# Reading a nanobody interface on a signal peptidase

The target is an S26 family signal peptidase from the Terrabacteria group, possibly a single domain of it.

Target sequence: MTDRIENVLASEGLFVNTTAGVSMWPMLRDRRDVIVIRPLRDGERLKIGDVPLYRDGDRYVLHRVVGVHDGWYAIRGDNCLPTERVPNDRILGVLCEFHRGARRVNVESRGYRMYWRFWLAVWPVRKLWKLVHGGLLGLRP

Starting nanobody: QVQLQESGGGLVQAGGSLRLSCAASGSVENPIFMTWYRQAPGKQREWVATMLSSGIKYYASSVEGRFTLSRDNAKNTVYLQMNSLKPEDTAVYYCNLITEDGEYWGQGTQVTVSS

Computed backbone of the complex, before any changes:
């Protein structure tokens, strides 16, 4: 497949695929779950908790906004330690729903909102746990 | 090992209909979704429609309302019903299957819509 995701979003208004890796675990499992990405609306600004698709060199990355700043976002994978600074112009689209197995989840649902708010709230504990254990052994969910 | 075979292409006048089939042979393990793409001469391959293993369907805006996905699980076949065909739908149509184990492509079937 040689199509760039930017072209699909611009022409068709939607991008549907699986994800690779475990950076958004526990929400998304490696190559099992399905993401649905839409383009940003004119003038739309992302909020904390949104999950944009953005370009990092030759890669596409799908991680969560953890901070909103003038001209850029602080973004971190749900299962990652590093927080990245991502300029507004690198944002290609935003997650609007996903399928965890047979379960369809709309990102505006209350249950999903409770999940990511909880997940972000416990970040200090998760960070400490990963620093103590992740440096010596691979992490398994 | 999975092999995909598209069929149902051909020549049709504008406004007409065709039904494409994508039949999977072999043992399909842990399917996630099947996608139709199309590629016209001199253009990039473009996404047409996707059916998840759950049966949920997504369509490109250019075909929504005109194309319909369906499937027959007993035959391991996904269908693309194409109605109200336009000359700009002329392309080679490919089916693509994503499983937990890998990605599989069919060989393509030509659809030509004459004005």
């Amino acid at each position: 497949m040689t199509d760039r995701i930017e072209n699909v979003l611009a022409s068709e208004g939607l991008f549907v695929n699986t994800t690779a890796g475990v950076s958004m675990w526990p929400m998304l499992r490696d190559r099992r779950d399905v993401i649905v990405i839409r383009p940003l609306r004119d003038g739309e600004r992302l909020k904390i908790g949104d999950v944009p698709l953005y370009r990092d060199g030759d890669r596409y990355v799908l991680h969560r906004v953890v901070g909103v700043h003038d001209g850029w976002y602080a973004i971190r994978g749900d299962n990652c330690l590093p927080t990245e600074r991502v300029p507004n112009d690198r944002i290609l689209g935003v997650l609007c729903e996903f399928h965890r197995g047979a379960r369809r989840v709309n990102v505006e649902s209350r249950g999903y909102r409770m999940y990511w708010r909880f997940w972000l709230a416990v970040w200090p504990v998760r960070k400490l746990w990963k620093l103590v254990h992740g440096g010596l052994l691979g992490l398994r969910p | 090992q999975v092999q995909l075979q598209e069929s149902g292409g051909g020549l049709v006048q504008a406004g007409g209909s065709l039904r494409l089939s994508c039949a999977a042979s072999g043992s399909v393990e842990n399917p996630i979704f099947m996608t139709w793409y199309r590629q016209a001469p001199g253009k990039q391959r473009e996404w047409v429609a996707t059916m998840l293993s759950s049966g949920i369907k997504y369509y490109a805006s250019s075909v929504e309302g005109r194309f319909t996905l369906s499937r027959d699980n007993a035959k391991n076949t996904v269908y693309l019903q194409m109605n109200s065909l336009k000359p700009e739908d002329t392309a080679v149509y490919y089916c693509n299957l994503i499983t937990e184990d890998g990605e599989y492509w069919g060989q393509g079937t030509q659809v030509t819509v004459s004005s």

The site spans strand residues, including Val16, Val34 and His99, a helix bearing Glu12, and neighboring loops. Numbering runs sequentially along each chain, not by an antibody scheme. All structures and outcomes here are computed, not measured.

Each mutant is compared with the baseline, the best design so far. Replacements are always in the binder.

## CDR3 and the strand face

Does changing isoleucine 98 to asparagine improve recognition of the target?

Result: Yes, predicted recognition improves, and this mutant becomes the baseline. In CDR3, Ile98 has no lasting contact, whereas Asn98 grazes target Thr18. A small polar group may suit that hydroxyl-bearing neighbor, though so light a touch explains little.

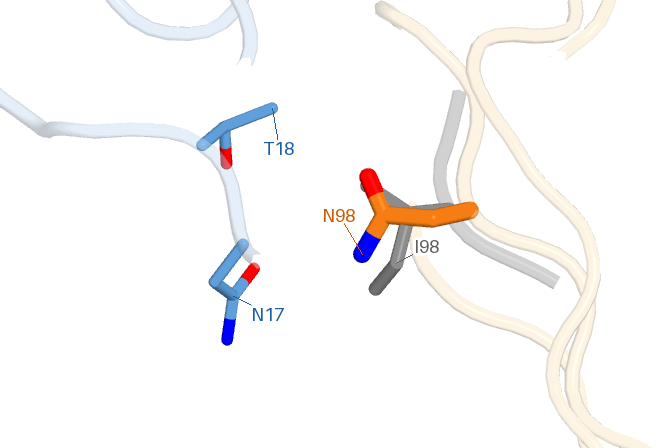
Isoleucine 98 to asparagine near target Asn17 and Thr18, with the old side chain gray, the new orange and target residues blue. Throughout, dashed lines are the polar contacts of just the one model drawn; the text follows the consensus of the predictions, so the two can differ.

Imagine changing threonine 50 to aspartate, tyrosine 58 to tryptophan, asparagine 98 to arginine and glutamate 100 to tyrosine. How would affinity compare?

Result: Predicted affinity is far lower, with no reliable placement on the target. In the baseline, CDR2's Tyr58 lies against target Val16, Val36 and Glu97, hydrogen-bonding to Glu97 and His99. Tryptophan lacks its hydroxyl, and Asp50 would put charge near target Val16, but no single cause is isolated.

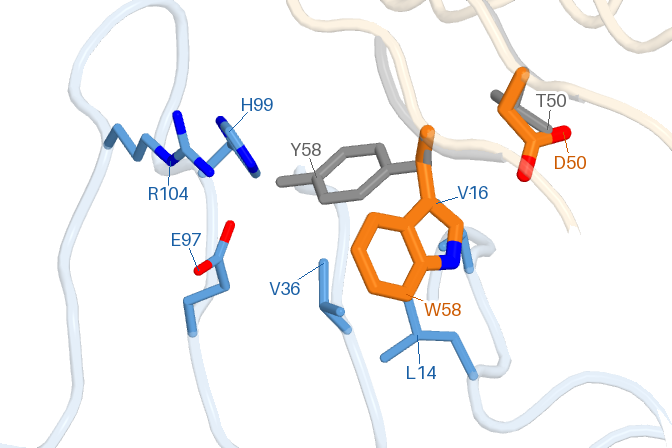
Trp58 and Asp50 overlaid on the baseline pose, near target Val16, Glu97 and His99.

Is binding up, down or flat after leucine 52 to asparagine, isoleucine 56 to leucine, tyrosine 58 to leucine and asparagine 98 to glutamate?

Result: Sharply down in the prediction, with no dependable pose. The baseline's Leu52 rests on target Val34 and His99, and its Ile56 on His99 and Arg104. Three of the binder's partners for His99 change together, possibly undoing that patch.

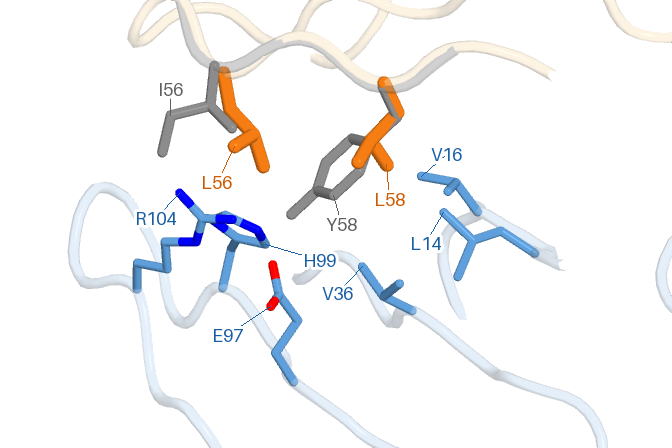
Leu58 and Leu56 overlaid on the baseline pose, near target Val36, His99 and Arg104.

Does combining phenylalanine 33 to tyrosine, leucine 52 to asparagine, asparagine 98 to histidine and glutamate 100 to tryptophan improve binding?

Result: No, predicted binding is much worse, and the pose is uncertain. CDR1's Phe33 contacts target Asn17 and Val34 in the baseline. Added polarity at binder positions 33 and 52 may suit that valine poorly.

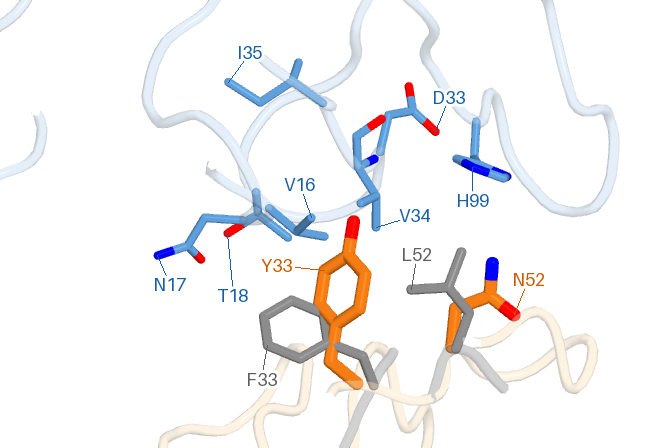
Tyr33 and Asn52 overlaid on the baseline pose, near target Asn17, Val34 and His99.

Is recognition improved by phenylalanine 33 to tyrosine, isoleucine 56 to tyrosine, tyrosine 58 to glycine and asparagine 98 to methionine?

Result: No, predicted recognition worsens greatly, and no clear pose emerges. Glycine removes the binder's Tyr58 ring and hydroxyl, a plausible cause among the four.

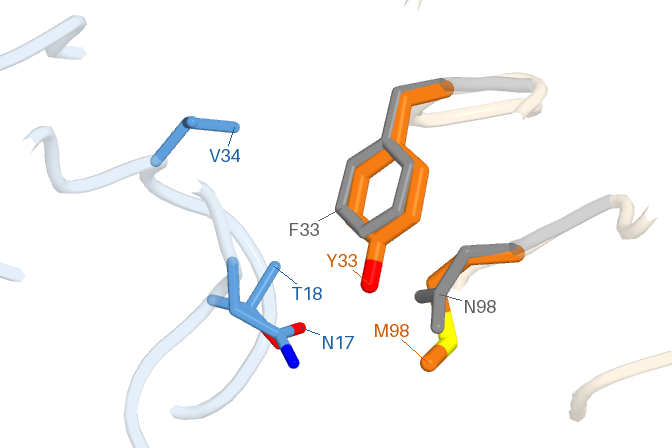
Tyr33 and Met98 overlaid on the baseline pose, near target Asn17, Thr18 and Val34.

## CDR2 beside target His99

Suppose the only change is leucine 52 to histidine. How would affinity compare?

Result: Predicted affinity is far lower, without a trustworthy pose. In this setting, the flat, polar ring apparently cannot stand in for leucine against target Val34 and His99.

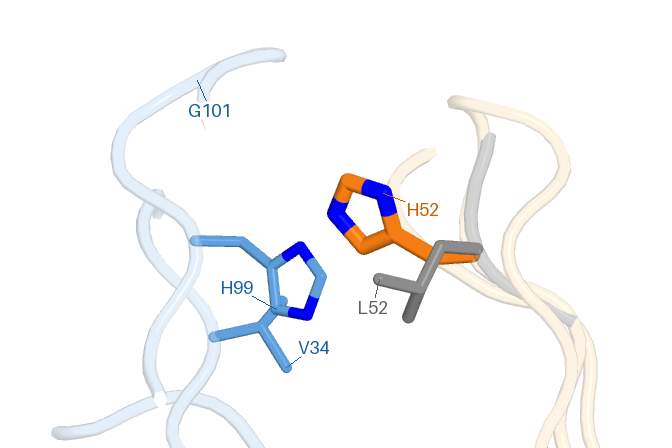
His52 overlaid on the baseline pose, near target Val34, His99 and Gly101.

Up, down or flat: binding after phenylalanine 33 to leucine, leucine 52 to histidine, isoleucine 56 to valine and tyrosine 58 to threonine?

Result: Predicted binding is far down, with placement unresolved. The binder's His52 could account for this alone, so the mutant says little about the other replacements.

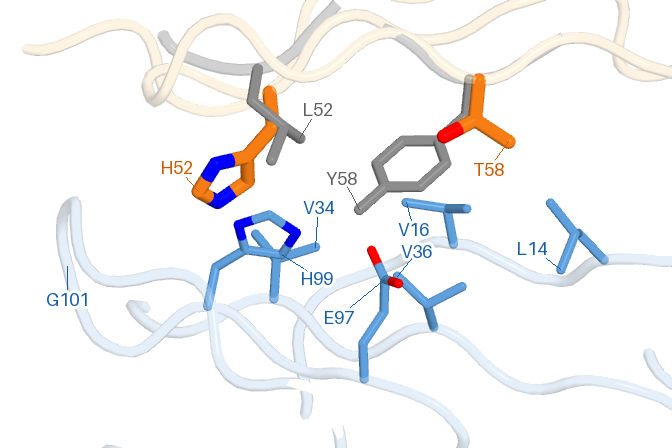
Thr58 and His52 overlaid on the baseline pose, near target Val34, Glu97 and His99.

Does serine 53 to tyrosine improve binding?

Result: No, it is predicted to be roughly neutral, and the baseline keeps Ser53. Neither side chain maintains contact with the target.

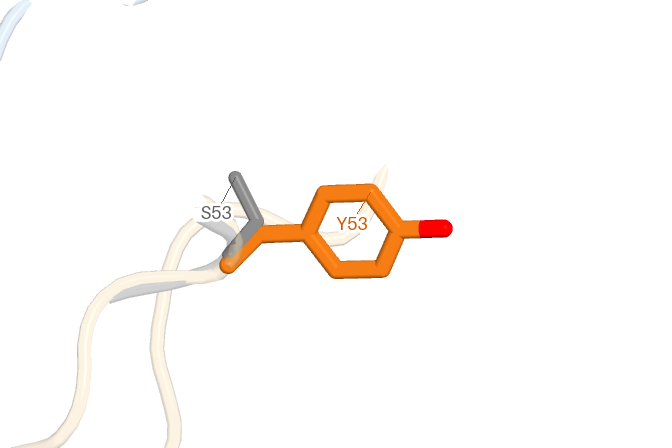
Serine 53 to tyrosine, with no target residue close enough to draw.

Does pairing serine 53 to tyrosine with isoleucine 56 to valine improve recognition?

Result: Yes, predicted recognition improves, and both replacements enter the baseline. The binder's Tyr53 still makes no lasting contact, while the smaller Val56 meets target His99 and Arg104 as isoleucine does. Since Tyr53 alone is neutral, valine or the pairing probably matters, but the contacts do not show why.

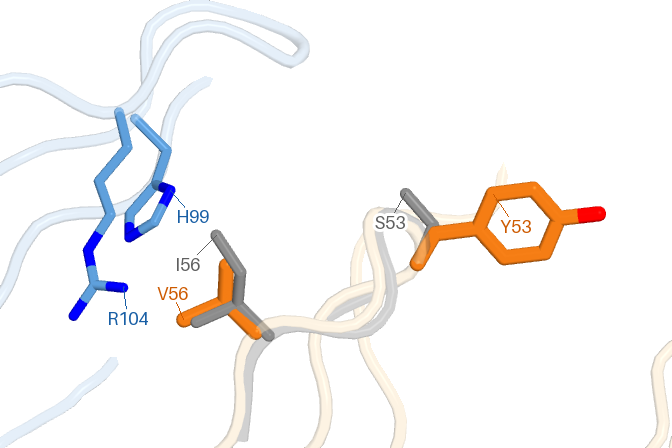
Val56 and Tyr53 with target His99 and Arg104.

## The strand face and the Arg32 loop

Imagine changing phenylalanine 33 to lysine and tyrosine 58 to valine. How would affinity compare?

Result: Predicted affinity is much lower, with no convincing pose. Lysine would bring charge beside target Val34. Valine cannot make Tyr58's hydrogen bonds and is probably too short for a patch that now includes target Leu14. Either could be responsible.

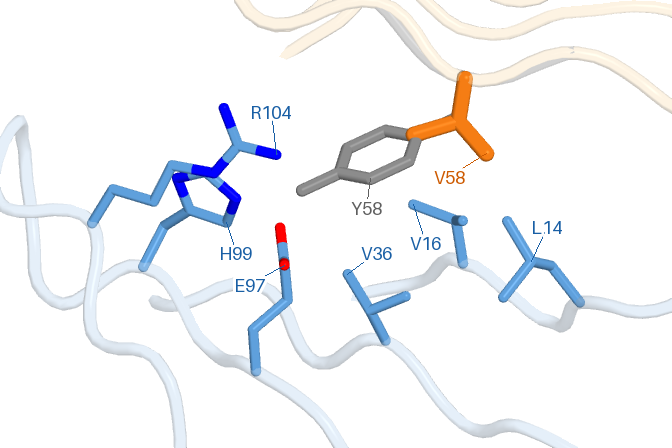
Val58 overlaid on the baseline pose, near target Leu14, Val16 and Glu97.

Is binding up, down or flat after phenylalanine 33 to leucine?

Result: Flat in the prediction, so Phe33 stays. Leucine keeps the contacts with target Asn17 and Val34, suggesting that nonpolar bulk serves here without a ring.

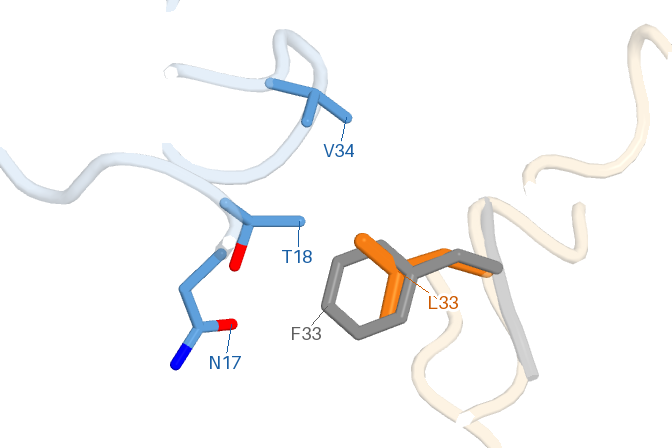
Phenylalanine 33 to leucine beside target Asn17, Thr18 and Val34.

Does glutamate 100 to tryptophan improve binding?

Result: Yes, predicted binding improves, and Trp100 joins the baseline. This CDR3 position gives up a salt bridge with target Arg32 but still lies against it. Aromatic rings can pair favorably with arginine's flat, charged end, which may outweigh the lost bridge.

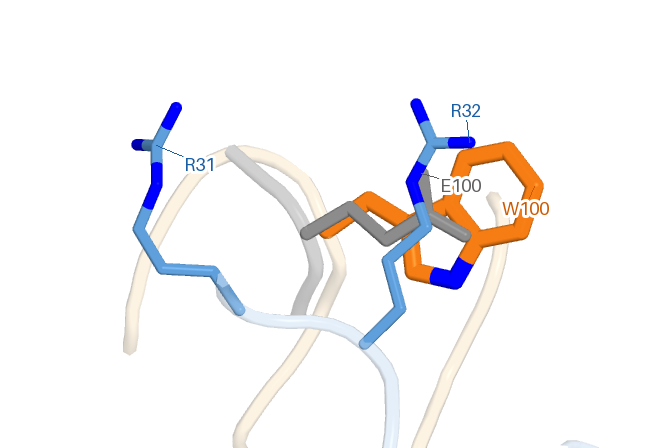
Glutamate 100 to tryptophan beside target Arg31 and Arg32.

On this baseline, does leucine 52 to histidine improve recognition?

Result: No, predicted recognition is far worse, with no reliable pose. The binder's Tyr53, Val56 and Trp100 apparently cannot compensate for losing leucine against target Val34 and His99.

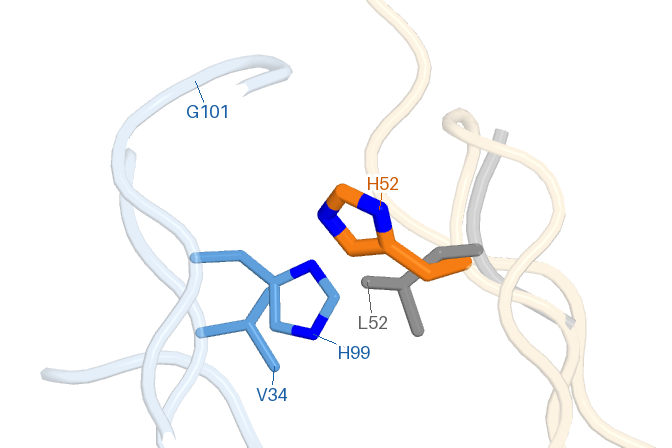
Leucine 52 to histidine near target Val34, His99 and Gly101.

Suppose the only change is tryptophan 100 to tyrosine. How would affinity compare?

Result: Predicted affinity is comparable, and Trp100 stays. Both rings rest against target Arg32, consistent with a general preference for an aromatic partner.

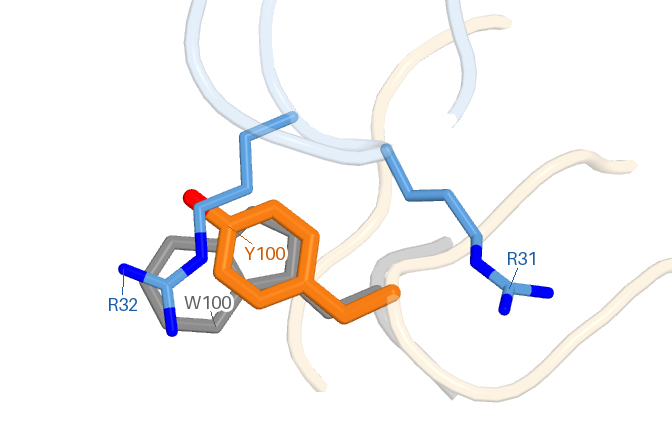
Tryptophan 100 to tyrosine beside target Arg31 and Arg32.

## Across the CDR loops

Up, down or flat: binding after phenylalanine 33 to methionine, methionine 34 to valine, leucine 52 to histidine and glycine 102 to alanine?

Result: Predicted binding is up, and all four enter the baseline. Met33 keeps phenylalanine's contacts and adds target Thr18. His52 retains leucine's contacts and hydrogen-bonds to target His99 and the Gly101 backbone. The binder's Trp47 and Thr50 now press on target Val16, and its Tyr53 reaches target Gly101.

Binder positions 34 and 102 make no lasting contact before or after. Because histidine alone is strongly disfavored, its companions probably help accommodate it, perhaps through methionine's flexibility, though none can be credited individually.

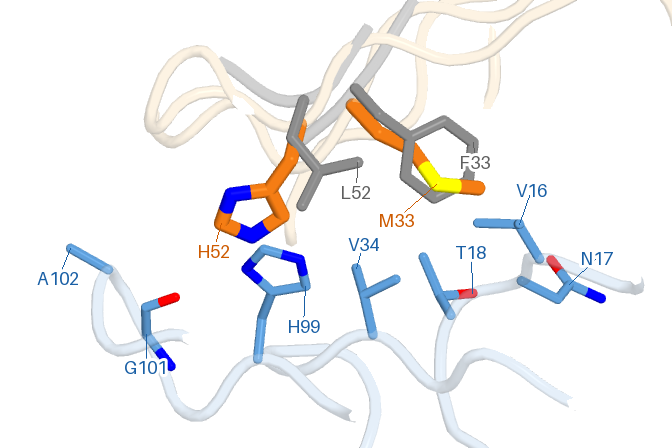
His52 and Met33 near target Thr18, Val34, His99 and Gly101.

Does combining tyrosine 53 to serine with tryptophan 100 to glutamate improve binding?

Result: No, predicted binding is much worse. Ser53 loses tyrosine's contacts with target Gly101 and Ala102, including a hydrogen bond to the Ala102 backbone. Glu100 touches target Arg32 and makes a backbone hydrogen bond with Arg31, but forms no salt bridge.

Elsewhere, the binder's His52 and Ser61 lose hydrogen bonds to the backbones of target Gly101 and Glu12, respectively, and its Tyr58 stops packing against target His99. Both replacements may contribute to this loosening.

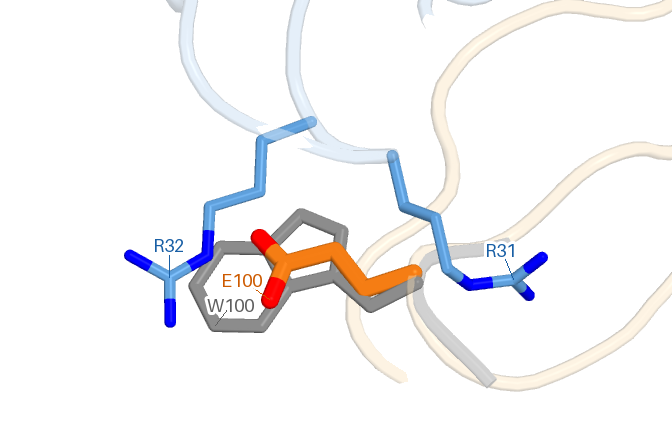
Tryptophan 100 to glutamate beside target Arg31 and Arg32.

## The whole interface

The best design carries Met33, Val34, His52, Tyr53, Val56, Asn98, Trp100 and Ala102. It is predicted to bind far better than the starting nanobody, with a confidently modelled interface.

Final sequence: QVQLQESGGGLVQAGGSLRLSCAASGSVENPIMVTWYRQAPGKQREWVATMHYSGVKYYASSVEGRFTLSRDNAKNTVYLQMNSLKPEDTAVYYCNLNTWDAEYWGQGTQVTVSS

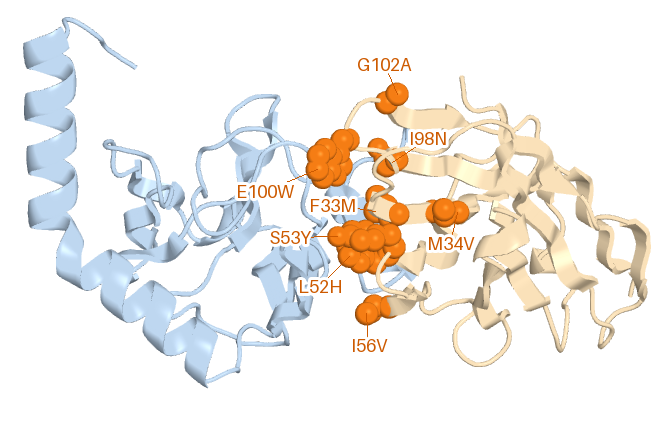
The final complex, with the target pale blue, the binder pale orange and side chains that differ from the start as orange spheres.

The predictions favor keeping binder Tyr58, which combines packing on the target strands with hydrogen bonds to Glu97 and His99. Every mutant lacking it fares far worse, although none replaces it alone. Framework residues Trp47, Ala60, Ser61 and Ser62 also contact target Glu12, but their importance is untested.

Elsewhere in the binder, the predictions favor a nonpolar side chain at 33, compact valine at 56, asparagine over isoleucine at 98, and an aromatic ring over glutamate at 100, facing target Arg32. Position 52 suits leucine, or histidine when accompanied by Met33, Val34 and Ala102. In that setting, Tyr53 engages the target's Gly101–Ala102 loop. The predictions argue against introducing His52 alone and, less directly, against removing Tyr58 or placing charge beside the target's valines.